# Substitutions in a nanobody designed against a DUF600 family protein

Target, a DUF600 family protein (possibly one domain of it): MQKQFEILNDICKIFYENLFKFDKIIYVYKFNPEEDWVGTRMTIFLNEEKIASNFSSEIKDRISNLSQKLHDEMQSHTGGDWRKFTLTINEERKAKTEFIYEIQSCMDEFKN

Starting nanobody, numbered sequentially along the chain: EVQLVESGGGLVQAGGSLRLSCVASGIISADSAMAWYRQPPGNERDWVATIYEDLMMYADSVKGRFTVSRDNAKNTLYLQMNSLEPEDTATYYCWDDENRIWGQGTLVTVSS

Modelled complex:
């Protein structure tokens, strides 16, 4: 239990260290090990507008690797196997998490 | 007529990095999905990564090591490949889902 919160704090800290100002961050990590893929989405709002992050590939990799580590840690302690994780951080640096256990489909969602 | 031209392949030692580029010679919609595939010698073409707007998806074999990105102003798709392994040896192809076209490929060879 304590280790999953440490991992979550590490993820949040990467955002805080690499964004100078934001109203809201929404990060999504989803995966399907049976179909062998991982999907991520990062949305940052400032002044009610979506802005681009200037995160390097190394920073993006670090966030996704920590997200997988979070899953593995939670699964090892609870037996639960979530397939989608959403992290929302507001401008007061209050973080909310949501875990979705349904099997995810990604590639076919975006045809048409 | 749209054409895709990949570049950036070469010979690299294991643990090294390469950045592939795929330049489109025509109009591709900003909301079209673009992808990287690879064909190892003597094997079938395997999906590697897809980008669609701010969604990025990766095959499990490359997650945490490869990052797909896109510069719409330059009509260019990128694949940053880090921590390369001999199993990453393949011809890498760019795919544009809107026009359903492949590039000619760029060879990546990773020596041990």
């Amino acid at each position: 239990m304590q280790k999953q919160f440490e991992i979550l704090n590490d993820i949040c800290k990467i955002f805080y260290e690499n964004l100078f100002k934001f109203d809201k961050i929404i990060y999504v990590y989803k995966f399907n090990p049976e179909e062998d893929w991982v999907g991520t989405r990062m949305t940052i709002f400032l002044n009610e507008e979506k802005i681009a992050s200037n995160f390097s590939s190394e920073i993006k990799d670090r966030i996704s690797n920590l997200s997988q580590k979070l899953h593995d840690e939670m699964q090892s302690h609870t037996g639960g196997d979530w397939r989608k994780f959403t992290l929302t951080i507001n401008e007061e640096r209050k973080a909310k998490t949501e875990f979705i256990y349904e099997i995810q489909s990604c590639m076919d969602e975006f045809k048409n | 007529e749209v054409q895709l031209v990949e570049s950036g392949g070469g010979l690299v030692q294991a643990g090294g990095s390469l950045r592939l580029s795929c330049v489109a010679s025509g109009i591709i919609s900003a909301d079209s999905a673009m992808a990287w595939y690879r064909q190892p010698p003597g094997n079938e073409r395997d999906w590697v990564a897809t980008i669609y707007e701010d969604l990025m998806m990766y095959a499990d074999s490359v997650k945490g090591r490869f990052t797909v990105s896109r510069d719409n102003a330059k009509n260019t798709l990128y694949l940053q490949m880090n921590s390369l392994e001999p199993e990453d040896t393949a011809t890498y192809y760019c795919w544009d889902d809107e026009n359903r076209i492949w590039g000619q490929g760029t060879l990546v060879t990773v020596s041990s």

All structures and effects described here are model predictions, untested by experiment.

## D54Q/L55Q

With D54Q/L55Q in the binder's CDR2, affinity for the target will probably decrease. Neither the starting design nor this variant adopts a reliable pose, so contacts cannot explain the difference. The starting sequence remains the working design.

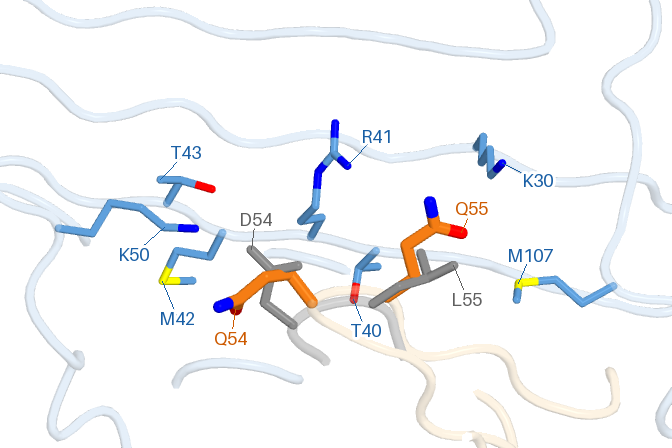
D54Q/L55Q near target Arg41, Thr43 and Lys50, with old side chains gray, new ones orange and target residues blue. These views use one predicted model apiece and draw its polar contacts as dashes; a bond that most other predictions lack is treated as absent in the text.

## A59H

A59H is expected to strengthen the complex. A well-defined pose now emerges, with CDR2 lying along a target strand and binder His59 resting against target Asp36. The imidazole offers more surface than alanine and is polar enough to suit an acidic neighbor, which may help settle the pose. The substitution is retained.

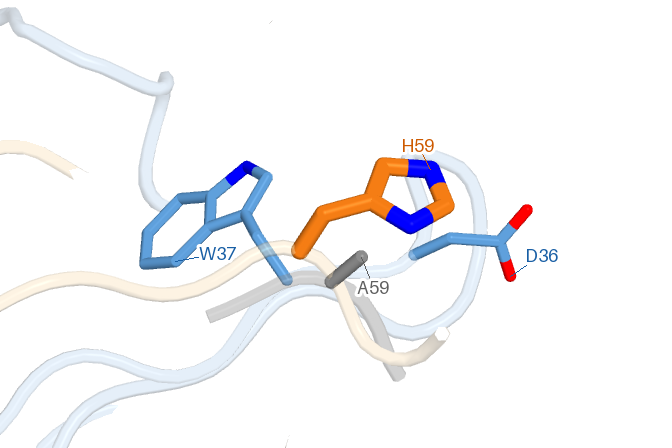
A59H beside target Asp36 and Trp37.

## L55N/M57Y

In the L55N/M57Y variant, the modelled interaction is greatly weakened. Binder Leu55 had lain against target Arg41 and Glu109, and Met57 against Trp37, Gly39 and Cys106, but the variant has no dependable pose. Lost nonpolar surface at 55 or a poorly fitting phenol at 57 could be responsible. Neither is kept.

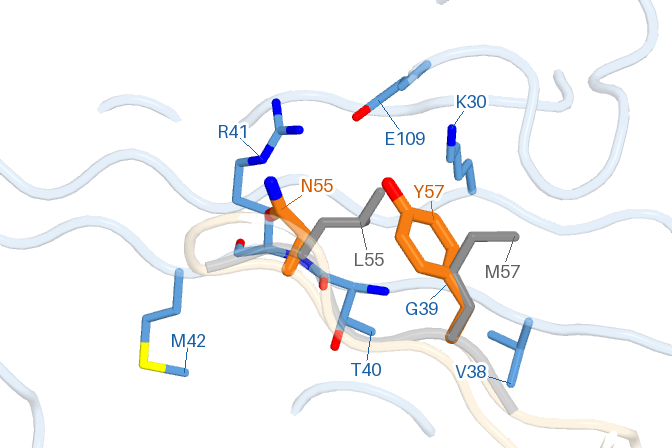
L55N/M57Y laid onto the earlier pose, near target Gly39, Arg41 and Glu109.

## D54G

The D54G variant is predicted to fall far short of the working design. Binder Asp54 packs against target Arg41, forms a salt bridge with it and hydrogen-bonds to Thr43. Glycine can supply none of these side-chain interactions, and the pose becomes uncertain. Asp54 stays.

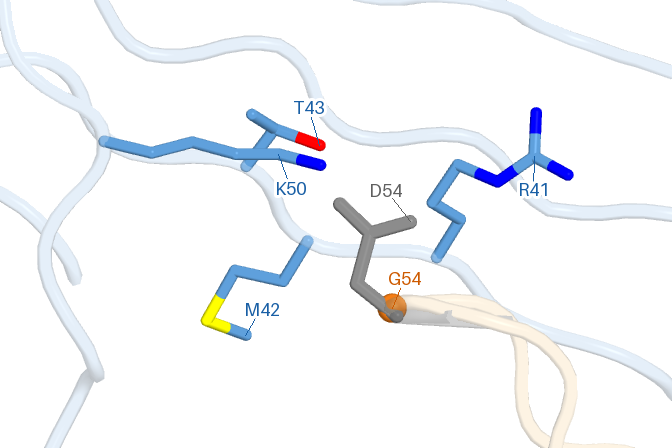
D54G laid onto the earlier pose, near target Arg41, Thr43 and Lys50.

## D54Y

D54Y is likely a major setback. Tyrosine provides bulk and a hydroxyl but cannot reproduce the salt bridge to target Arg41, and again no reliable pose is found. Filling the space appears insufficient, and the variant is dropped.

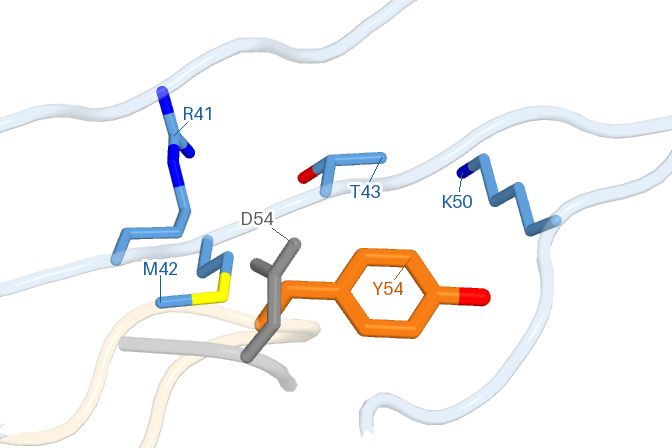
D54Y with target Arg41, Met42, Thr43 and Lys50.

## D54N

With D54N, affinity will probably decrease, though less steeply than with glycine or tyrosine. Asparagine retains the size of aspartate and can hydrogen-bond, yet it too leaves the pose unresolved. This close comparison suggests that the negative charge facing target Arg41 matters, and Asp54 is kept.

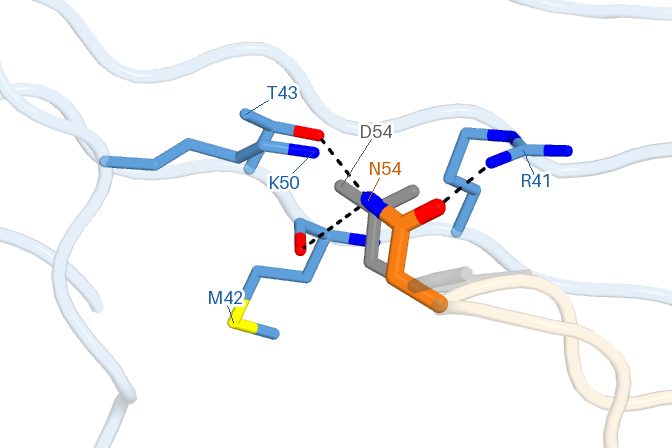
D54N with target Arg41, Thr43 and Lys50.

## M56E

M56E is expected to strengthen the complex substantially. Binder Met56 contributed only a backbone hydrogen bond with target Thr40. Glu56 preserves it and adds a salt bridge to Lys60 on a target helix, while binder Met57 gains contact with target Phe110. Pairing an acid with this lysine plausibly explains much of the gain. The working design now carries M56E/A59H.

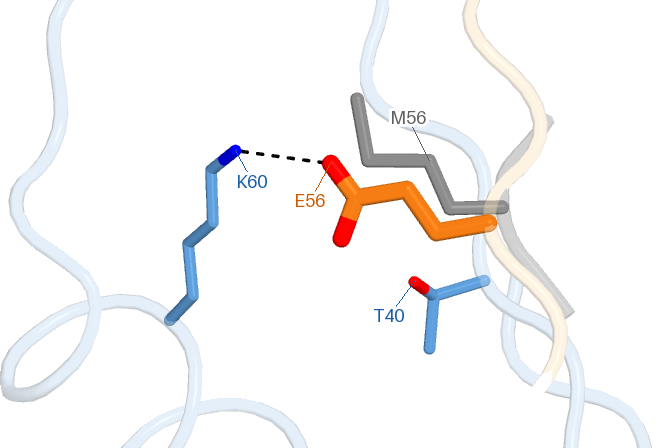
M56E with target Thr40 and Lys60.

## M57F/Y58L

In the M57F/Y58L variant, the modelled interaction is roughly preserved. Binder Phe57 still meets target Trp37 but exchanges Cys106 and Phe110 for Lys30, Gly39 and Met107. Leu58 keeps the backbone hydrogen bond to target Val38 without the tyrosine's packing.

Elsewhere, binder Trp47, Leu55 and Gln80 reach target Lys111, Arg41 and Ser57, respectively, and Asp54 loses its bond to target Thr43. These gains and losses may offset one another, and the working design is unchanged.

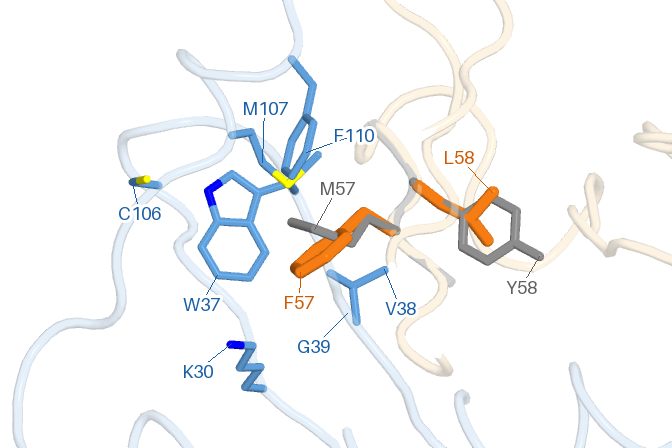
M57F/Y58L among target Lys30, Trp37, Val38, Met107 and Phe110.

## L55I/E56Q

The L55I/E56Q variant is predicted to perform far below the working design. No trustworthy pose remains in place of the one in which binder Leu55 touches target Glu109 and Glu56 engages Thr40 and Lys60. Glutamine cannot form the salt bridge, but the uncharged Met56 supported a pose, so branching near the backbone at 55 may also contribute. Both substitutions are discarded.

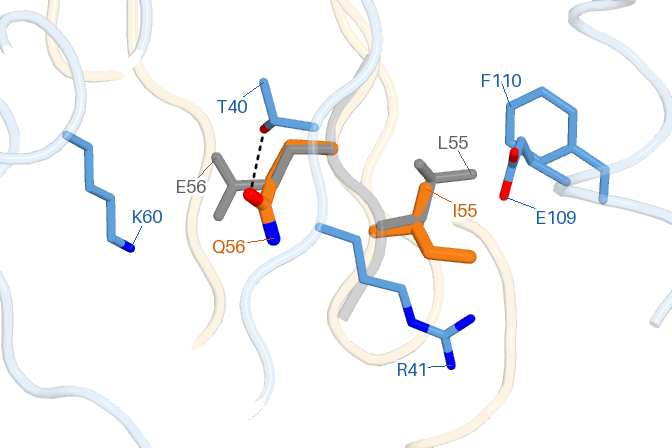
L55I/E56Q near target Thr40, Lys60 and Glu109.

## L55M

L55M is likely neutral. Whereas binder Leu55 touches target Glu109, methionine lies across Lys30, Gly39, Thr40 and Arg41. Binder Lys63 gains a salt bridge to target Asp61 and hydrogen bonds to Ser64 and Asn65. However, binder Asp54 loses its bonds to Arg41 and Thr43, and Met57 leaves Phe110. The flexible nonpolar side chain seems to be accommodated without net benefit, so Leu55 stays.

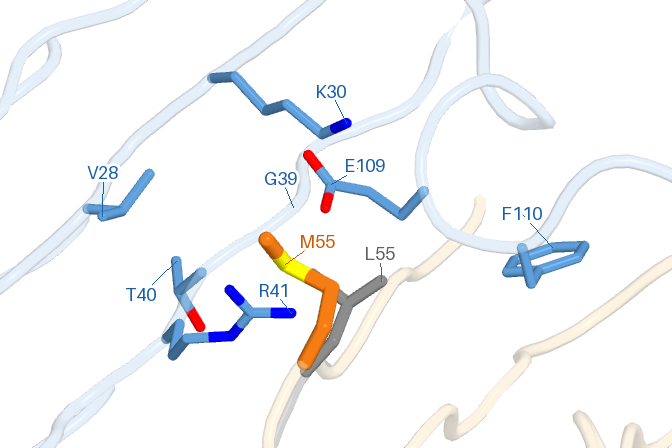
L55M among target Lys30, Gly39, Thr40, Arg41 and Glu109.

## L55Q

With L55Q, affinity will probably decrease. The leucine's packing against target Glu109 gives way to glancing contacts with Lys30, Thr40, Arg41 and Glu109. Glutamine resembles the tolerated methionine in length, which suggests that this site prefers nonpolar surface despite its charged surroundings. The variant is not kept.

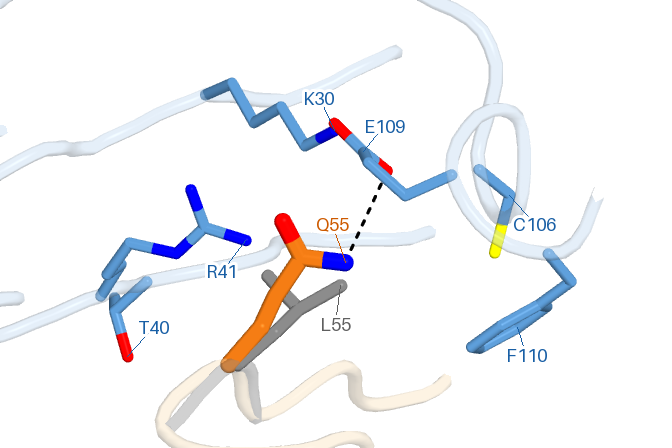
L55Q near target Lys30, Thr40, Arg41 and Glu109.

## Y58A

Y58A is expected to leave the strength of the complex essentially unchanged. Alanine gives up the ring's packing against target Val38 but maintains the backbone hydrogen bond to it. Binder Leu55 gains contact with target Gly39, Thr40 and Arg41, while Met57 loses Phe110. Position 58 thus seems to act mainly through its backbone. With no advantage to alanine, Tyr58 remains.

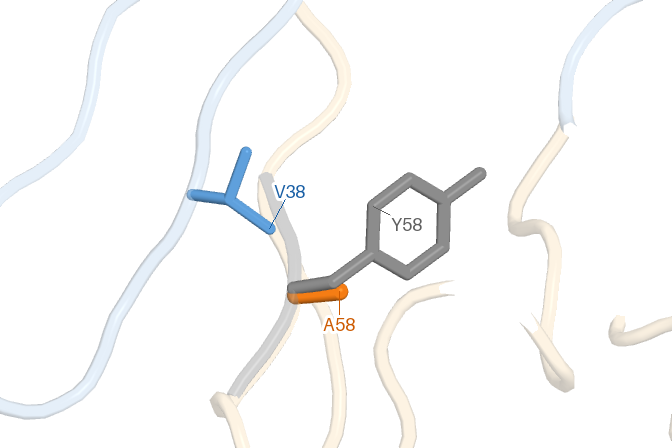
Y58A beside target Val38.

## E56T/Y58G

In the E56T/Y58G variant, the modelled interaction is much weaker, and no reliable pose is obtained. Both binder positions had made backbone hydrogen bonds to the target strand, at Thr40 and Val38. Threonine forfeits the salt bridge to target Lys60, and glycine may loosen the paired backbone. Their effects cannot be separated, and neither is retained.

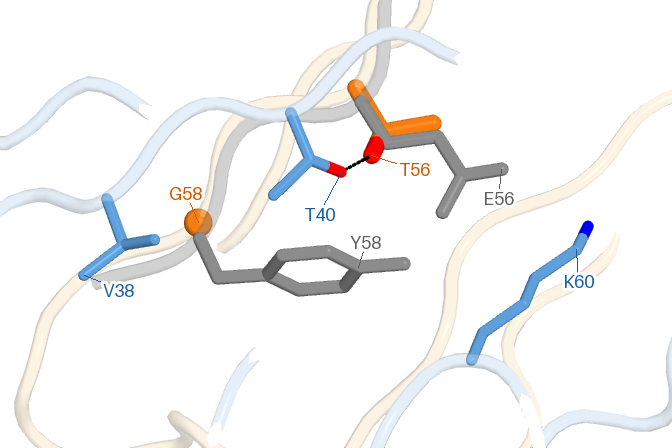
E56T/Y58G near target Val38, Thr40 and Lys60.

## H59I

The H59I variant is predicted to underperform the working design. Binder His59 packs against target Asp36, whereas isoleucine only grazes Asp36 and Trp37. Binder Tyr58 also loses its packing against target Val38. A branched aliphatic side chain apparently fits here less well than the flat imidazole, so His59 stays.

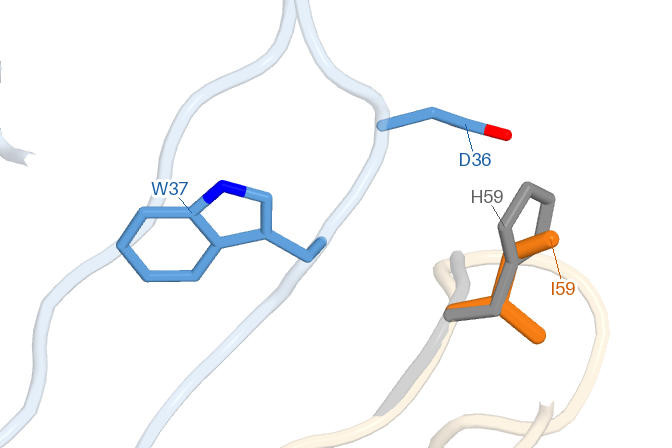
H59I beside target Asp36 and Trp37.

## Y58K/H59F

Y58K/H59F is likely a large step backward. Binder Phe59 still rests on target Asp36, and Lys58 keeps the backbone bond to Val38, though not the packing. Farther away, binder Glu56 loses its salt bridge to target Lys60 and Asp60 its packing against target Trp37.

New contact between binder Leu55 and target Arg41, and relief of the like-charge approach between binder Asp60 and target Asp36, seem not to compensate. Either substitution could be disturbing the interface, and both are dropped.

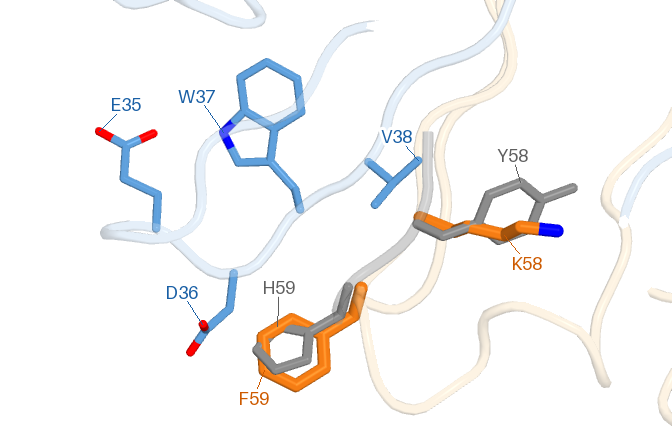
Y58K/H59F with target Glu35, Asp36, Trp37 and Val38.

## A33I/D54E

With A33I/D54E, affinity will probably increase. In CDR1, Ala33 made no consistent target contact, whereas the larger Ile33 reaches Phe110. In CDR2, Glu54 maintains the salt bridges that Asp54 makes in the working design with target Arg41 and Lys50. It trades packing against Arg41 and the Thr43 hydrogen bond for packing against Met42 and Lys50.

Binder Tyr58 loses its side-chain contact with target Val38. The gain may come from added hydrophobic contact, the longer acid or both, and the pair enters the working design.

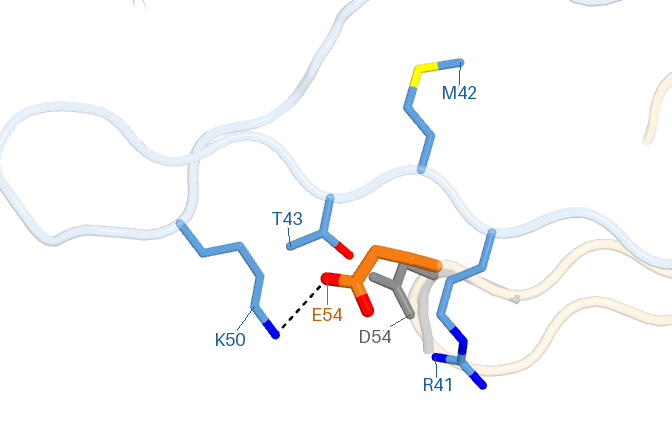
D54E with target Arg41, Met42, Thr43 and Lys50.

## Y52W/Y58F

Y52W/Y58F is expected to weaken the complex. Binder Tyr52 in CDR2 lies against target Phe110, and tryptophan extends this contact to Glu109. Phe58 preserves the backbone bond to target Val38, and binder Met57 gains contact with Gly39. These contacts do not explain the decline, and the variant is not adopted.

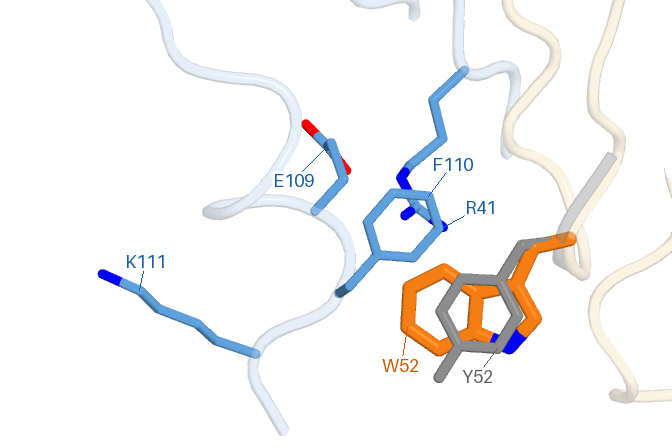
Y52W near target Arg41, Glu109, Phe110 and Lys111.

## Final design

The best design overall carries A33I/D54E/M56E/A59H. It is predicted to bind far better than the starting nanobody, with a confidently modelled interface.

Final sequence: EVQLVESGGGLVQAGGSLRLSCVASGIISADSIMAWYRQPPGNERDWVATIYEELEMYHDSVKGRFTVSRDNAKNTLYLQMNSLEPEDTATYYCWDDENRIWGQGTLVTVSS

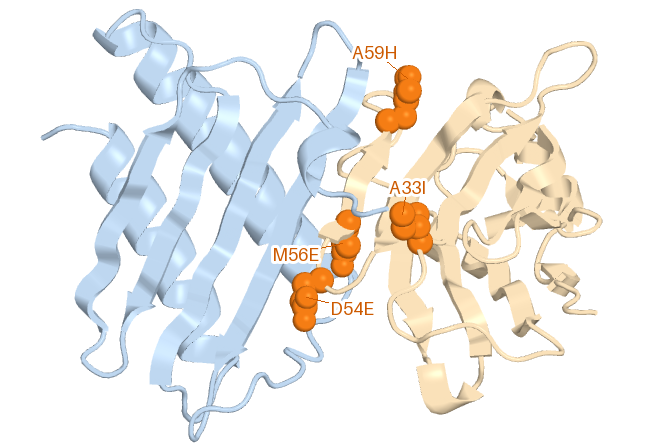
The final complex, with the target pale blue, the binder pale orange and side chains that differ from the start as orange spheres.

## What the target wants from a binder

The predictions favor a binder that pairs with the target strand, through backbone hydrogen bonds from positions 56, 58 and 60 to Thr40, Val38 and Asp36. They favor acids at binder position 54, facing target Arg41 and Lys50, and at 56, facing Lys60. Histidine is the preferred residue tried at 59, against target Asp36.

The main hydrophobic contacts center on target Phe110, met by binder Ile33, Thr50, Tyr52, Leu55 and Met57, and on target Trp37, met by binder Trp47 and Met57. Position 55 accepts leucine or methionine, and position 58 tolerates alanine.

The predictions argue against neutral residues at 54, glutamine at 55 and isoleucine at 59. Every variant that removes Glu56 also fares poorly, although each carries a second substitution. Additional contacts alone do not ensure a predicted gain, especially when existing salt bridges are lost.